Substitutions in a minibinder designed against a Rheinheimera RNA 2',3'-cyclic phosphodiesterase

Target sequence: MHWPGGDCRLFVGVGLSAAQQQQMAAVLATLPAALKPVPLQNLHLTLRFLGQSSESQARQLWALLAAATLPAFSVRLDELLCWPGPEVLCLAGAVSDPALQKLDKVIEQAAVQAAYPAPQHQLHPHVTLARHARQLPEPPITVPLLQLQPDQLHLYQSVSTPAGVRYPILASLPLQPVYSV

Starting binder sequence: QDERIRVLSYPTEDGEMREAVSVPKEEAEKLFKLAEDLKIPYEVAGEMVKNGEQYVTLASENAKYLLKELKKQ

Here is the predicted structure of the unmutated complex.
Amino acid sequence: MHWPGGDCRLFVGVGLSAAQQQQMAAVLATLPAALKPVPLQNLHLTLRFLGQSSESQARQLWALLAAATLPAFSVRLDELLCWPGPEVLCLAGAVSDPALQKLDKVIEQAAVQAAYPAPQHQLHPHVTLARHARQLPEPPITVPLLQLQPDQLHLYQSVSTPAGVRYPILASLPLQPVYSV
Amino acid sequence: QDERIRVLSYPTEDGEMREAVSVPKEEAEKLFKLAEDLKIPYEVAGEMVKNGEQYVTLASENAKYLLKELKKQ
């Protein structure tokens, strides 16, 4: 793990493949001009927001995850969603794969043991596509099904820069296929 | 229970996560009328489309109570 120094704003999540980023680039090109598309490299699904974290706390979390079974999962993002409060347009989906339910619990147990607060909310898988969205696009856009099947779990940092927000990956762990018997 | 009614999390304006209920648009309209009749406030958190169907997303606090009251009718 490459620690950038000081306390860091962190989250645990997964990224999109290069092919999925290209698929989403075509969708983002169809959005109304008023929306601000998320840069393709920033597209991600957050599994657990951690917030401000010390190096020792983050290393404890990651050591716990490295020692755990981290099942690979699938999620269908077939819901086009607008949250006008934070002004975001997202693709979202339900937690239907038992492997994702298990992974969510493993991450939560590790976070609580590393002294992060227990979450009060169910996981709602989503990928933010654009900002400045106050309503669903008019006219309606066609969004292809996005099915994520990531092979790695990432520890992301959230960094504000003059050029915008960046999400450098501080560490990664492989997700394990659930059918290996 | 209606399988199209679903509990989820939404980000607030400050980026904090809160619980919400996703409700088909036609059911949400009934909920709004009931809330006005009972003088119970509700908060619309967002909107969604899935398979061409429209949904309204409501902050859970009063929405769960109002959905329970609708089922009594």

The 73-residue binder starts with its third strand paired to the target strand bearing L80 and C82. Several binder side chains gather around target W83, while others reach target E79 and the H121 to H124 segment. All structures and effects on binding described here are computed, and none has been measured. Each mutant is built on and compared with the incumbent, the best design up to that point. Residues belong to the binder unless labelled as the target's.

Mutant 1 is R6K/R18W. R6 forms a salt bridge with target E79 and rests on target A94, while R18 grazes target H121. The mutant ranks far worse, with no reliable binding pose. Lysine keeps the charge but may not reproduce arginine's reach and hydrogen bonding; the bulky tryptophan could equally be responsible.

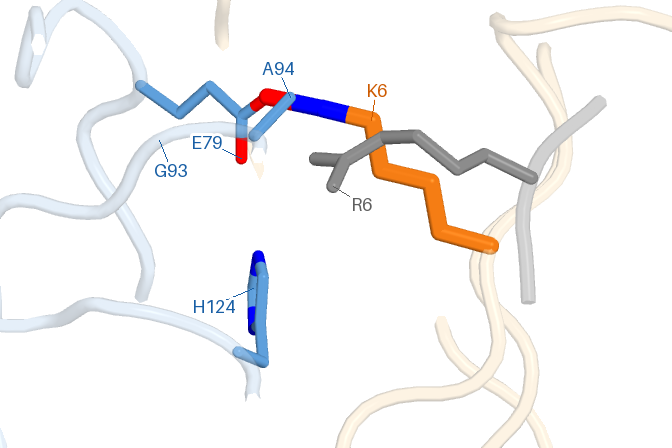
R6K near target E79, A94 and H124, with the old side chain in gray, the new one in orange and target residues in blue. Dashes in these pictures mark polar contacts in a single prediction; only those that persist from model to model count as bonds in the text.

Mutant 2 is E47A/Q54E. E47 hydrogen-bonds backbone to backbone with target C82 and lies against target L136, whereas Q54 has no lasting target contact. The modelled interaction gets stronger, and both substitutions are kept. A47 retains both contacts and E54 stays off the interface; S9 gains packing against target H121, and P11 loses target P86. Removing a charge from beside a leucine plausibly helps, although neither substitution is tested alone.

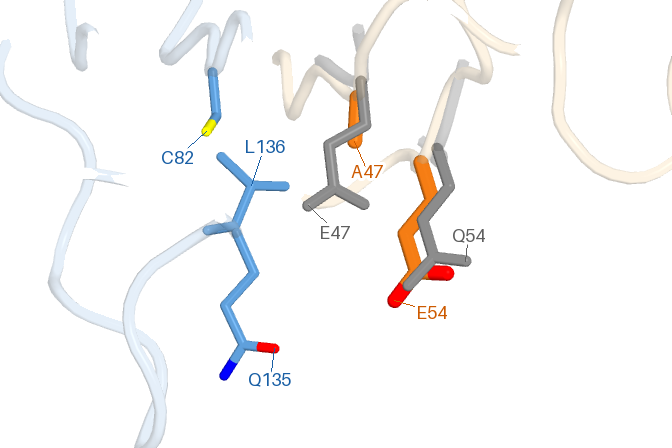
E47A/Q54E, with target C82, Q135 and L136.

In mutant 3, G46E/T57W, the glycine lightly touches target C82, W83 and P84, and the threonine sits against target W83. The ranking falls sharply, and no pose can be assigned with confidence. Either larger side chain might crowd the paired strands.

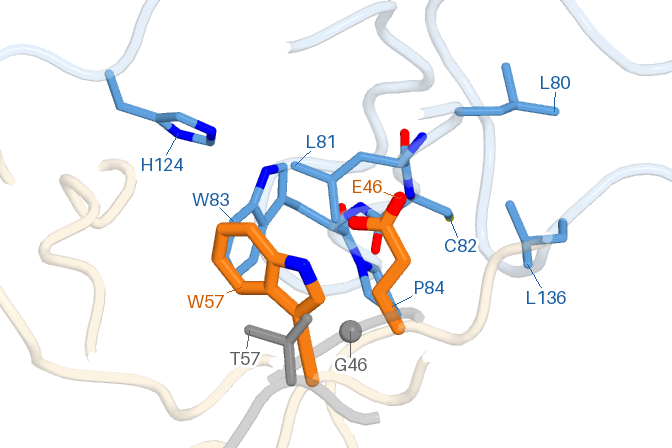
G46E/T57W laid onto the earlier pose, near target C82, W83 and P84.

Mutant 4, L8I/Y10H, alters two residues that lie against target W83, with L8 also meeting target H124. It ranks better and becomes the incumbent. The new side chains have the same partners, so the contacts do not explain the gain. Isoleucine's preference for strands may contribute.

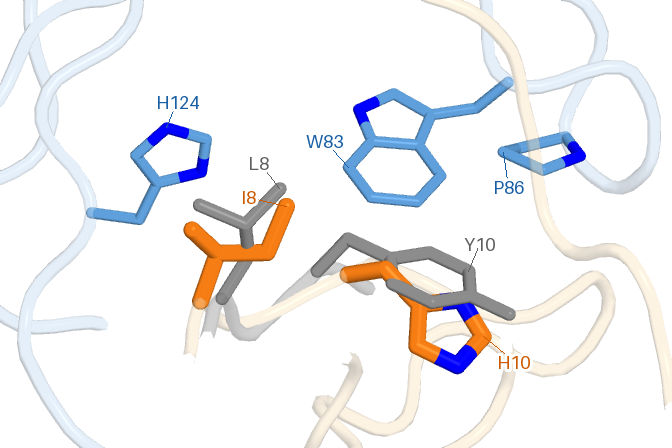
L8I/Y10H, with target W83, P86 and H124.

Mutant 5 is M17E/A47P. M17 leans on target H121, and A47 pairs with the target C82 backbone beside target L136. The modelled interaction is much weaker and the pose uncertain. Proline lacks an amide hydrogen and distorts strands, making it a likely cause, though the new charge at 17 may also matter.

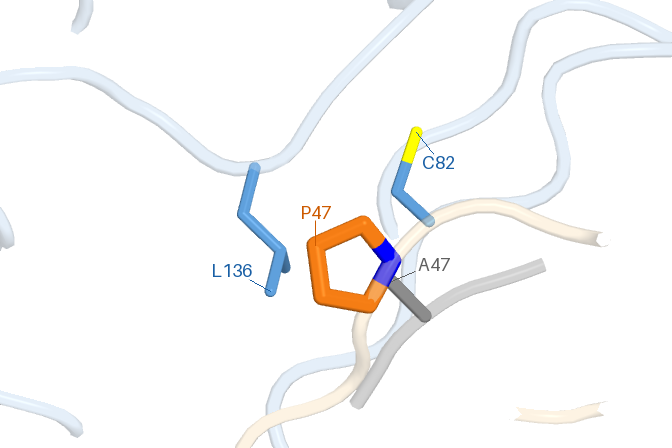
A47P laid onto the earlier pose, beside target C82 and L136.

Mutant 6 combines I8L/M17N/M48Y. I8 contacts target W83 and H124, M17 contacts target H121, and M48 covers target E79 and L81. This combination ranks far worse and yields no dependable pose. Leucine was accommodated at 8 earlier, so suspicion falls mainly on the short asparagine or on a rigid ring replacing flexible M48.

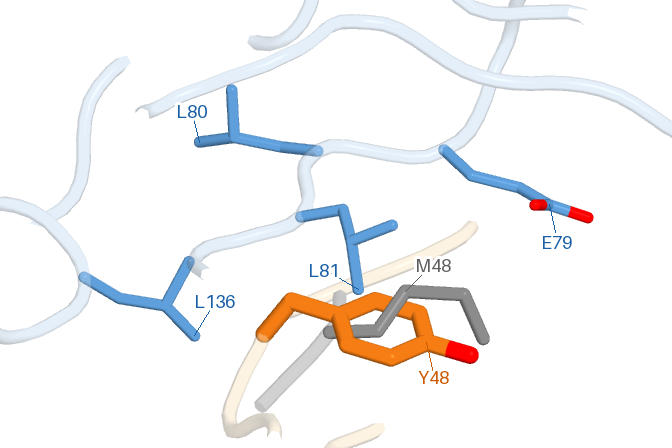
M48Y laid onto the earlier pose, near target E79, L80 and L81.

Mutant 7 is V7M/T12N/E13L. V7 and T12 only brush target Q122 and P86, respectively, and E13 lies against target G85. A large drop in ranking follows. N12 still brushes target P86, but M7 and L13 make no persistent target contact. Such small losses hardly account for the drop; replacing two strand-favoring residues may also unsettle the binder.

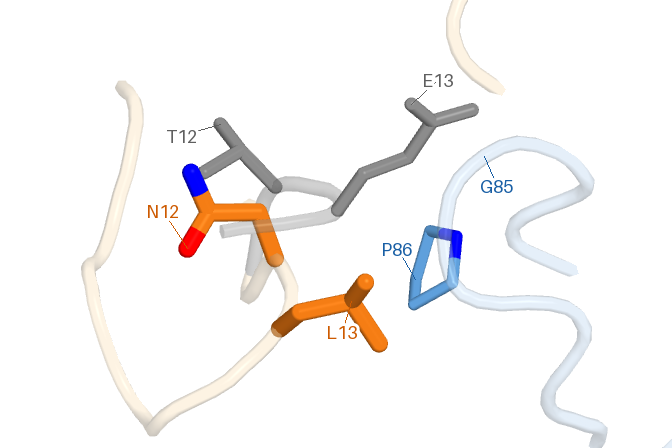
T12N and E13L, with target G85 and P86.

Mutant 8, T12Q/G46I, replaces residues in marginal contact, T12 with target P86 and G46 with target C82, W83 and P84. The modelled interaction weakens greatly, leaving no credible pose. As with glutamate, there may be too little room for a side chain at 46, though T12Q cannot be excluded.

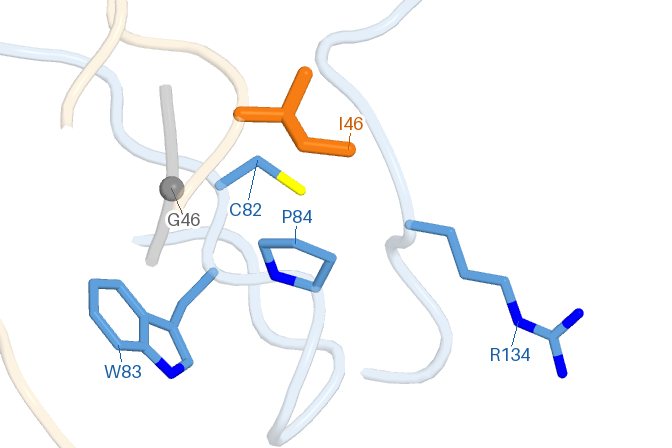
G46I, with target C82, W83, P84 and R134.

Mutant 9 is R6H/A45K. R6 bridges to target E79, and A45 sits against target W83. It ranks worse. K45 still meets target W83, but H6 loses steady contact with the target. Histidine is shorter and mostly neutral, so the missing salt bridge is a reasonable explanation.

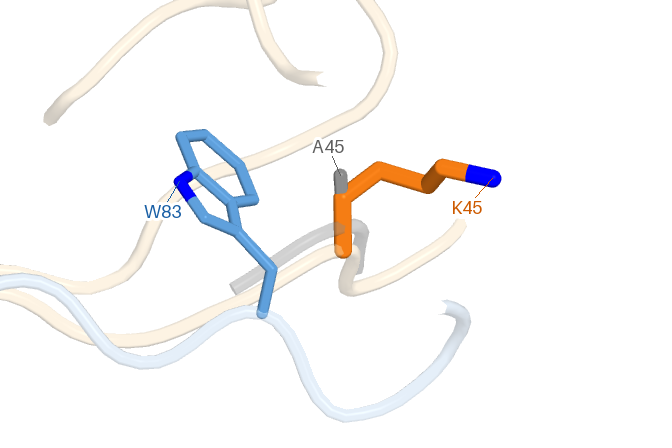
A45K beside target W83.

Mutant 10 is H10W/P11L/G46L. H10 rests on target W83, P11 on target W83 and P86, and G46 skims target C82 to P84. The result ranks far worse, without a well-defined pose. Crowding at 46 again fits, but all three substitutions add bulk near the same tryptophan.

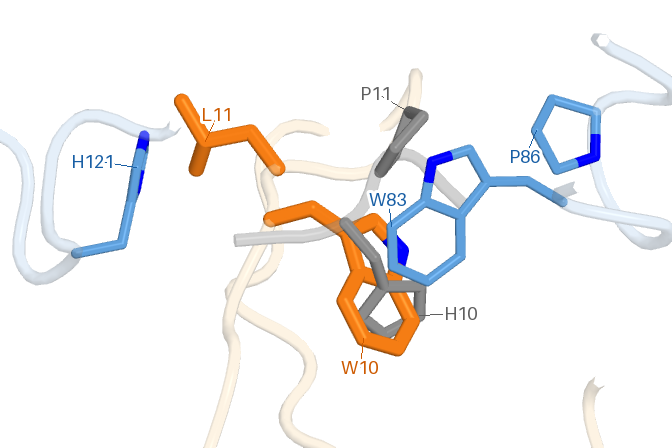
H10W and P11L laid onto the earlier pose, near target W83, P86 and H121.

In mutant 11, H10S/K50P, the histidine contacts target W83 and the lysine forms a salt bridge with target E79. The modelled interaction becomes far weaker, and the binder finds no convincing placement. Serine offers no ring to the tryptophan, while proline removes the charge and may bend the pairing strand; either could suffice.

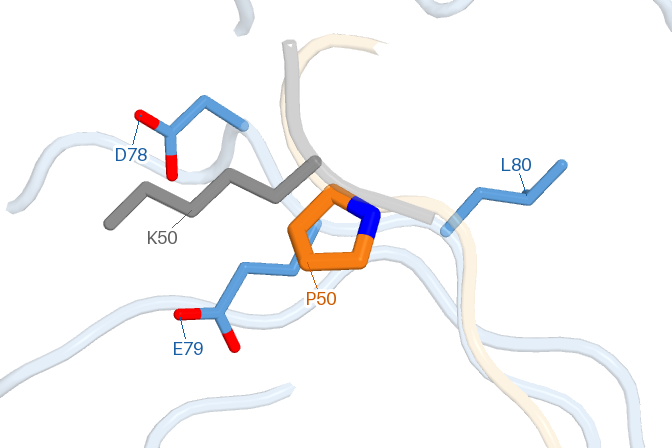
K50P laid onto the earlier pose, near target D78, E79 and L80.

Mutant 12 is M17R/T57L, at residues lying against target H121 and W83, respectively. It ranks better, and both substitutions are carried forward. R17 keeps the packing against target H121 and adds a backbone-mediated hydrogen bond to it, while L57 covers target L81 as well as W83. S9 loses its backbone hydrogen bond to target H124. Leucine probably fills the hydrophobic patch better than threonine without tryptophan's bulk, but the credit cannot be divided.

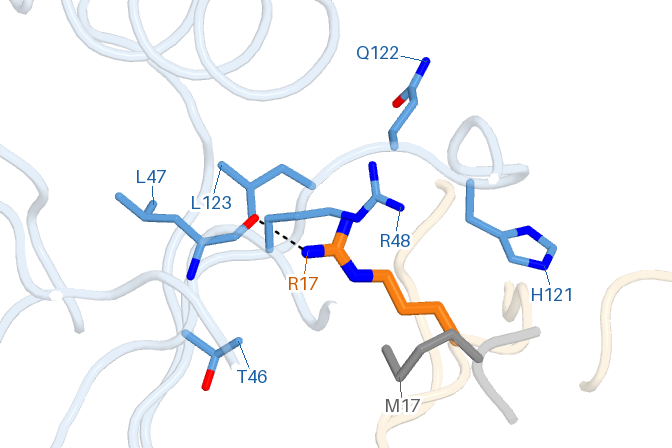
M17R, with target R48, H121, Q122 and L123.

Mutant 13 is I8T/S9N. I8 contacts target W83 and H124, and S9 now only skirts target W83, Q122 and H124. The modelled interaction gets weaker. T8 keeps target H124 but loses W83, and N9 remains marginal. The smaller, more polar threonine probably covers the tryptophan too poorly.

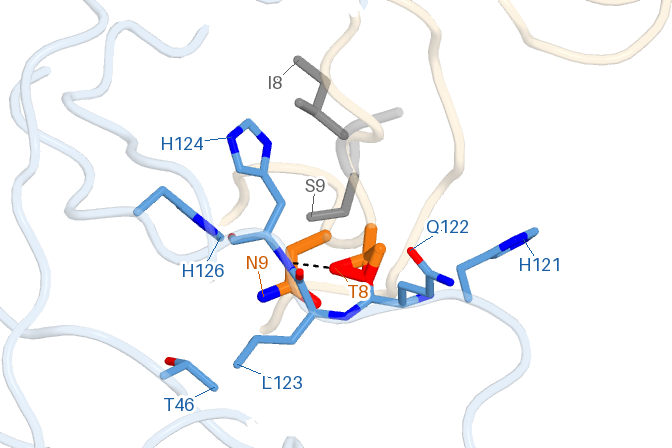
I8T/S9N, with the old binder laid onto the new pose, near target H121, Q122 and H124.

Mutant 14 is E13Q/G15W. In the incumbent, E13 makes a backbone hydrogen bond to target R9, and G15 is in slight contact with target R9 and F49. The mutant ranks worse. Q13 loses that bond and merely grazes target R9, H44 and F49, and W15 finds little purchase on target F49 and Q120. S9 regains its bond to target H124 and P11 reaches target C90, suggesting that the binder shifts to a less favorable position.

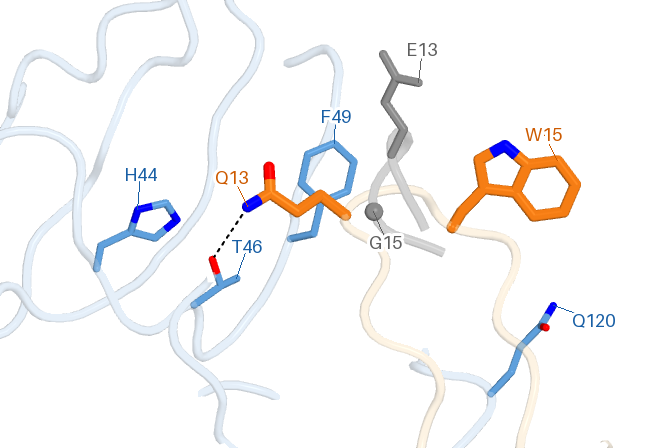
E13Q/G15W, with the old binder laid onto the new pose, near target H44, F49 and Q120.

Mutant 15, E13D/R18Q, changes the residue bonded to target R9 and one at the fringe of target H121. The ranking is essentially unchanged, and the incumbent stays. D13 preserves the backbone hydrogen bond, Q18 has no steady partner, and K50 picks up target D78. In this pose, side-chain length at 13 seems unimportant.

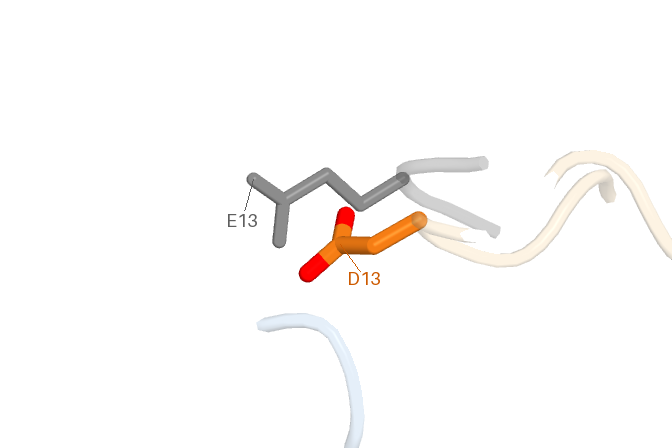
E13D, with no target residue close enough to be drawn.

Mutant 16 is P11I/E19I/V49Y. P11 lies on target W83, E19 lies on target H121, and V49 pairs with the target L80 backbone. The modelled interaction strengthens, making this the incumbent. Y49 keeps the pairing and spreads over target L80, L136 and P140, a nonpolar patch suited to a ring. I19 retains target H121, R17 stops packing there, and I11 only brushes target T46, F49 and H126. Elsewhere, I8 gains target L81, and E13 packs against target F11 and hydrogen-bonds to target Y167. Both the tyrosine and an apparent repositioning of the loop could contribute.

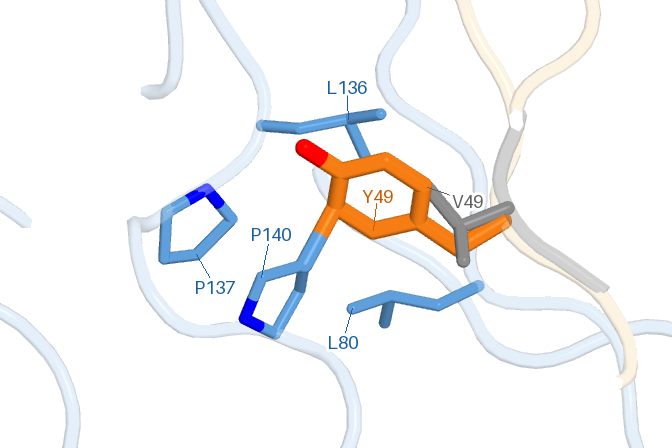
V49Y, with target L80, L136, P137 and P140.

Mutant 17 is D14Y/A20L. D14 holds target R9 through a salt bridge and a backbone hydrogen bond, and A20 abuts target W83. It ranks far worse. Y14 merely rests against target R9. L20 still meets target W83, but I8 loses target L81 and W83, and E13 loses target F11. The lost charge pair and a leucine wedging the surfaces apart are both plausible causes.

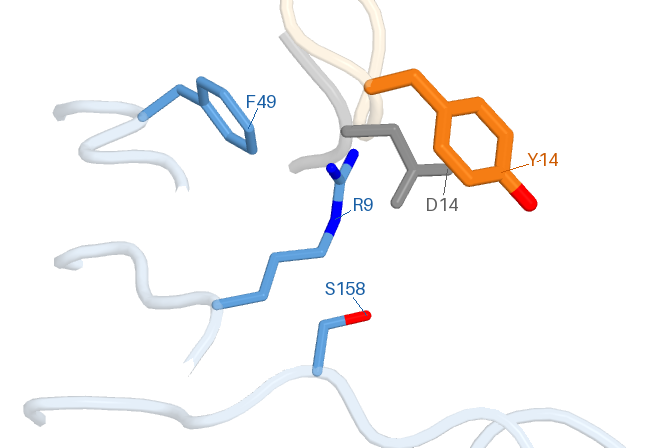
D14Y, with target R9, F49 and S158.

Mutant 18 is E13D/K71L. E13 now contacts target F11, hydrogen-bonds to target H44 and Y167, and forms a salt bridge with target R131; K71 is on a helix with no steady target contact. The modelled interaction weakens. D13 keeps the hydrogen bonds but loses target F11 and R131, and L71 remains off the interface. D14 also loses its salt bridge, although R17 packs against target H121 again. Aspartate, tolerated earlier, appears too short once the side chain has these partners to reach.

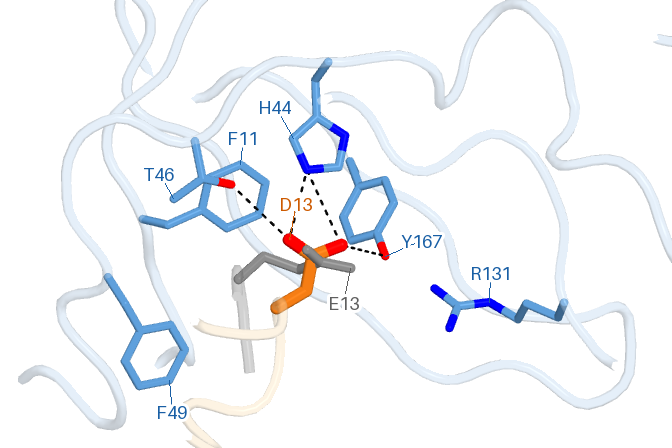
E13D, with target F11, H44, R131 and Y167.

The best design overall is mutant 16, carrying L8I/Y10H/P11I/M17R/E19I/E47A/V49Y/Q54E/T57L. It ranks far better than the starting binder, and its interface is predicted with confidence.

Final binder sequence: QDERIRVISHITEDGERRIAVSVPKEEAEKLFKLAEDLKIPYEVAGAMYKNGEEYVLLASENAKYLLKELKKQ

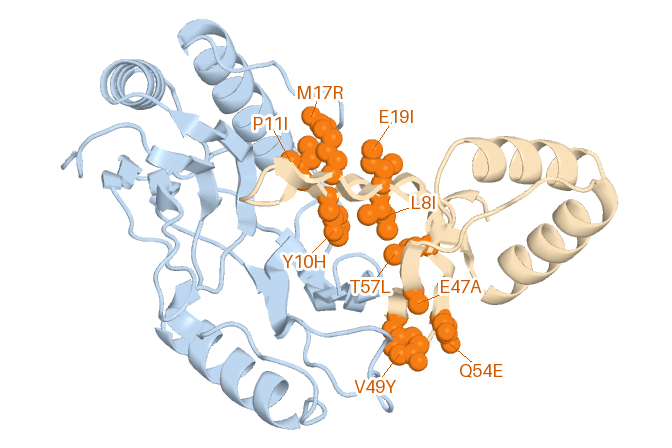
The final complex, with the target in pale blue, the binder in pale orange and side chains that differ from the start as orange spheres.

The predictions favor a binder whose residues 47 and 49 pair with the backbone of target C82 and L80, with alanine at 47 and an aromatic ring at 49 reaching target L136 and P140. Around target L81 and W83 they favor medium hydrophobic side chains (I8, M48 and L57), small ones at 20 and 45, and H10, which both packs against and hydrogen-bonds to the tryptophan. S9 and I19 cover target H121. Complementary charges flank this core: R6 and K50 face target E79, D14 faces target R9, and a full-length glutamate at 13 reaches target R131, H44 and Y167.

The predictions argue against proline at 47 or 50, replacing G46, added bulk at 20, a small polar residue at 8, and loss of the salt bridges. Because every mutant carries several substitutions, these preferences for individual positions remain inferences.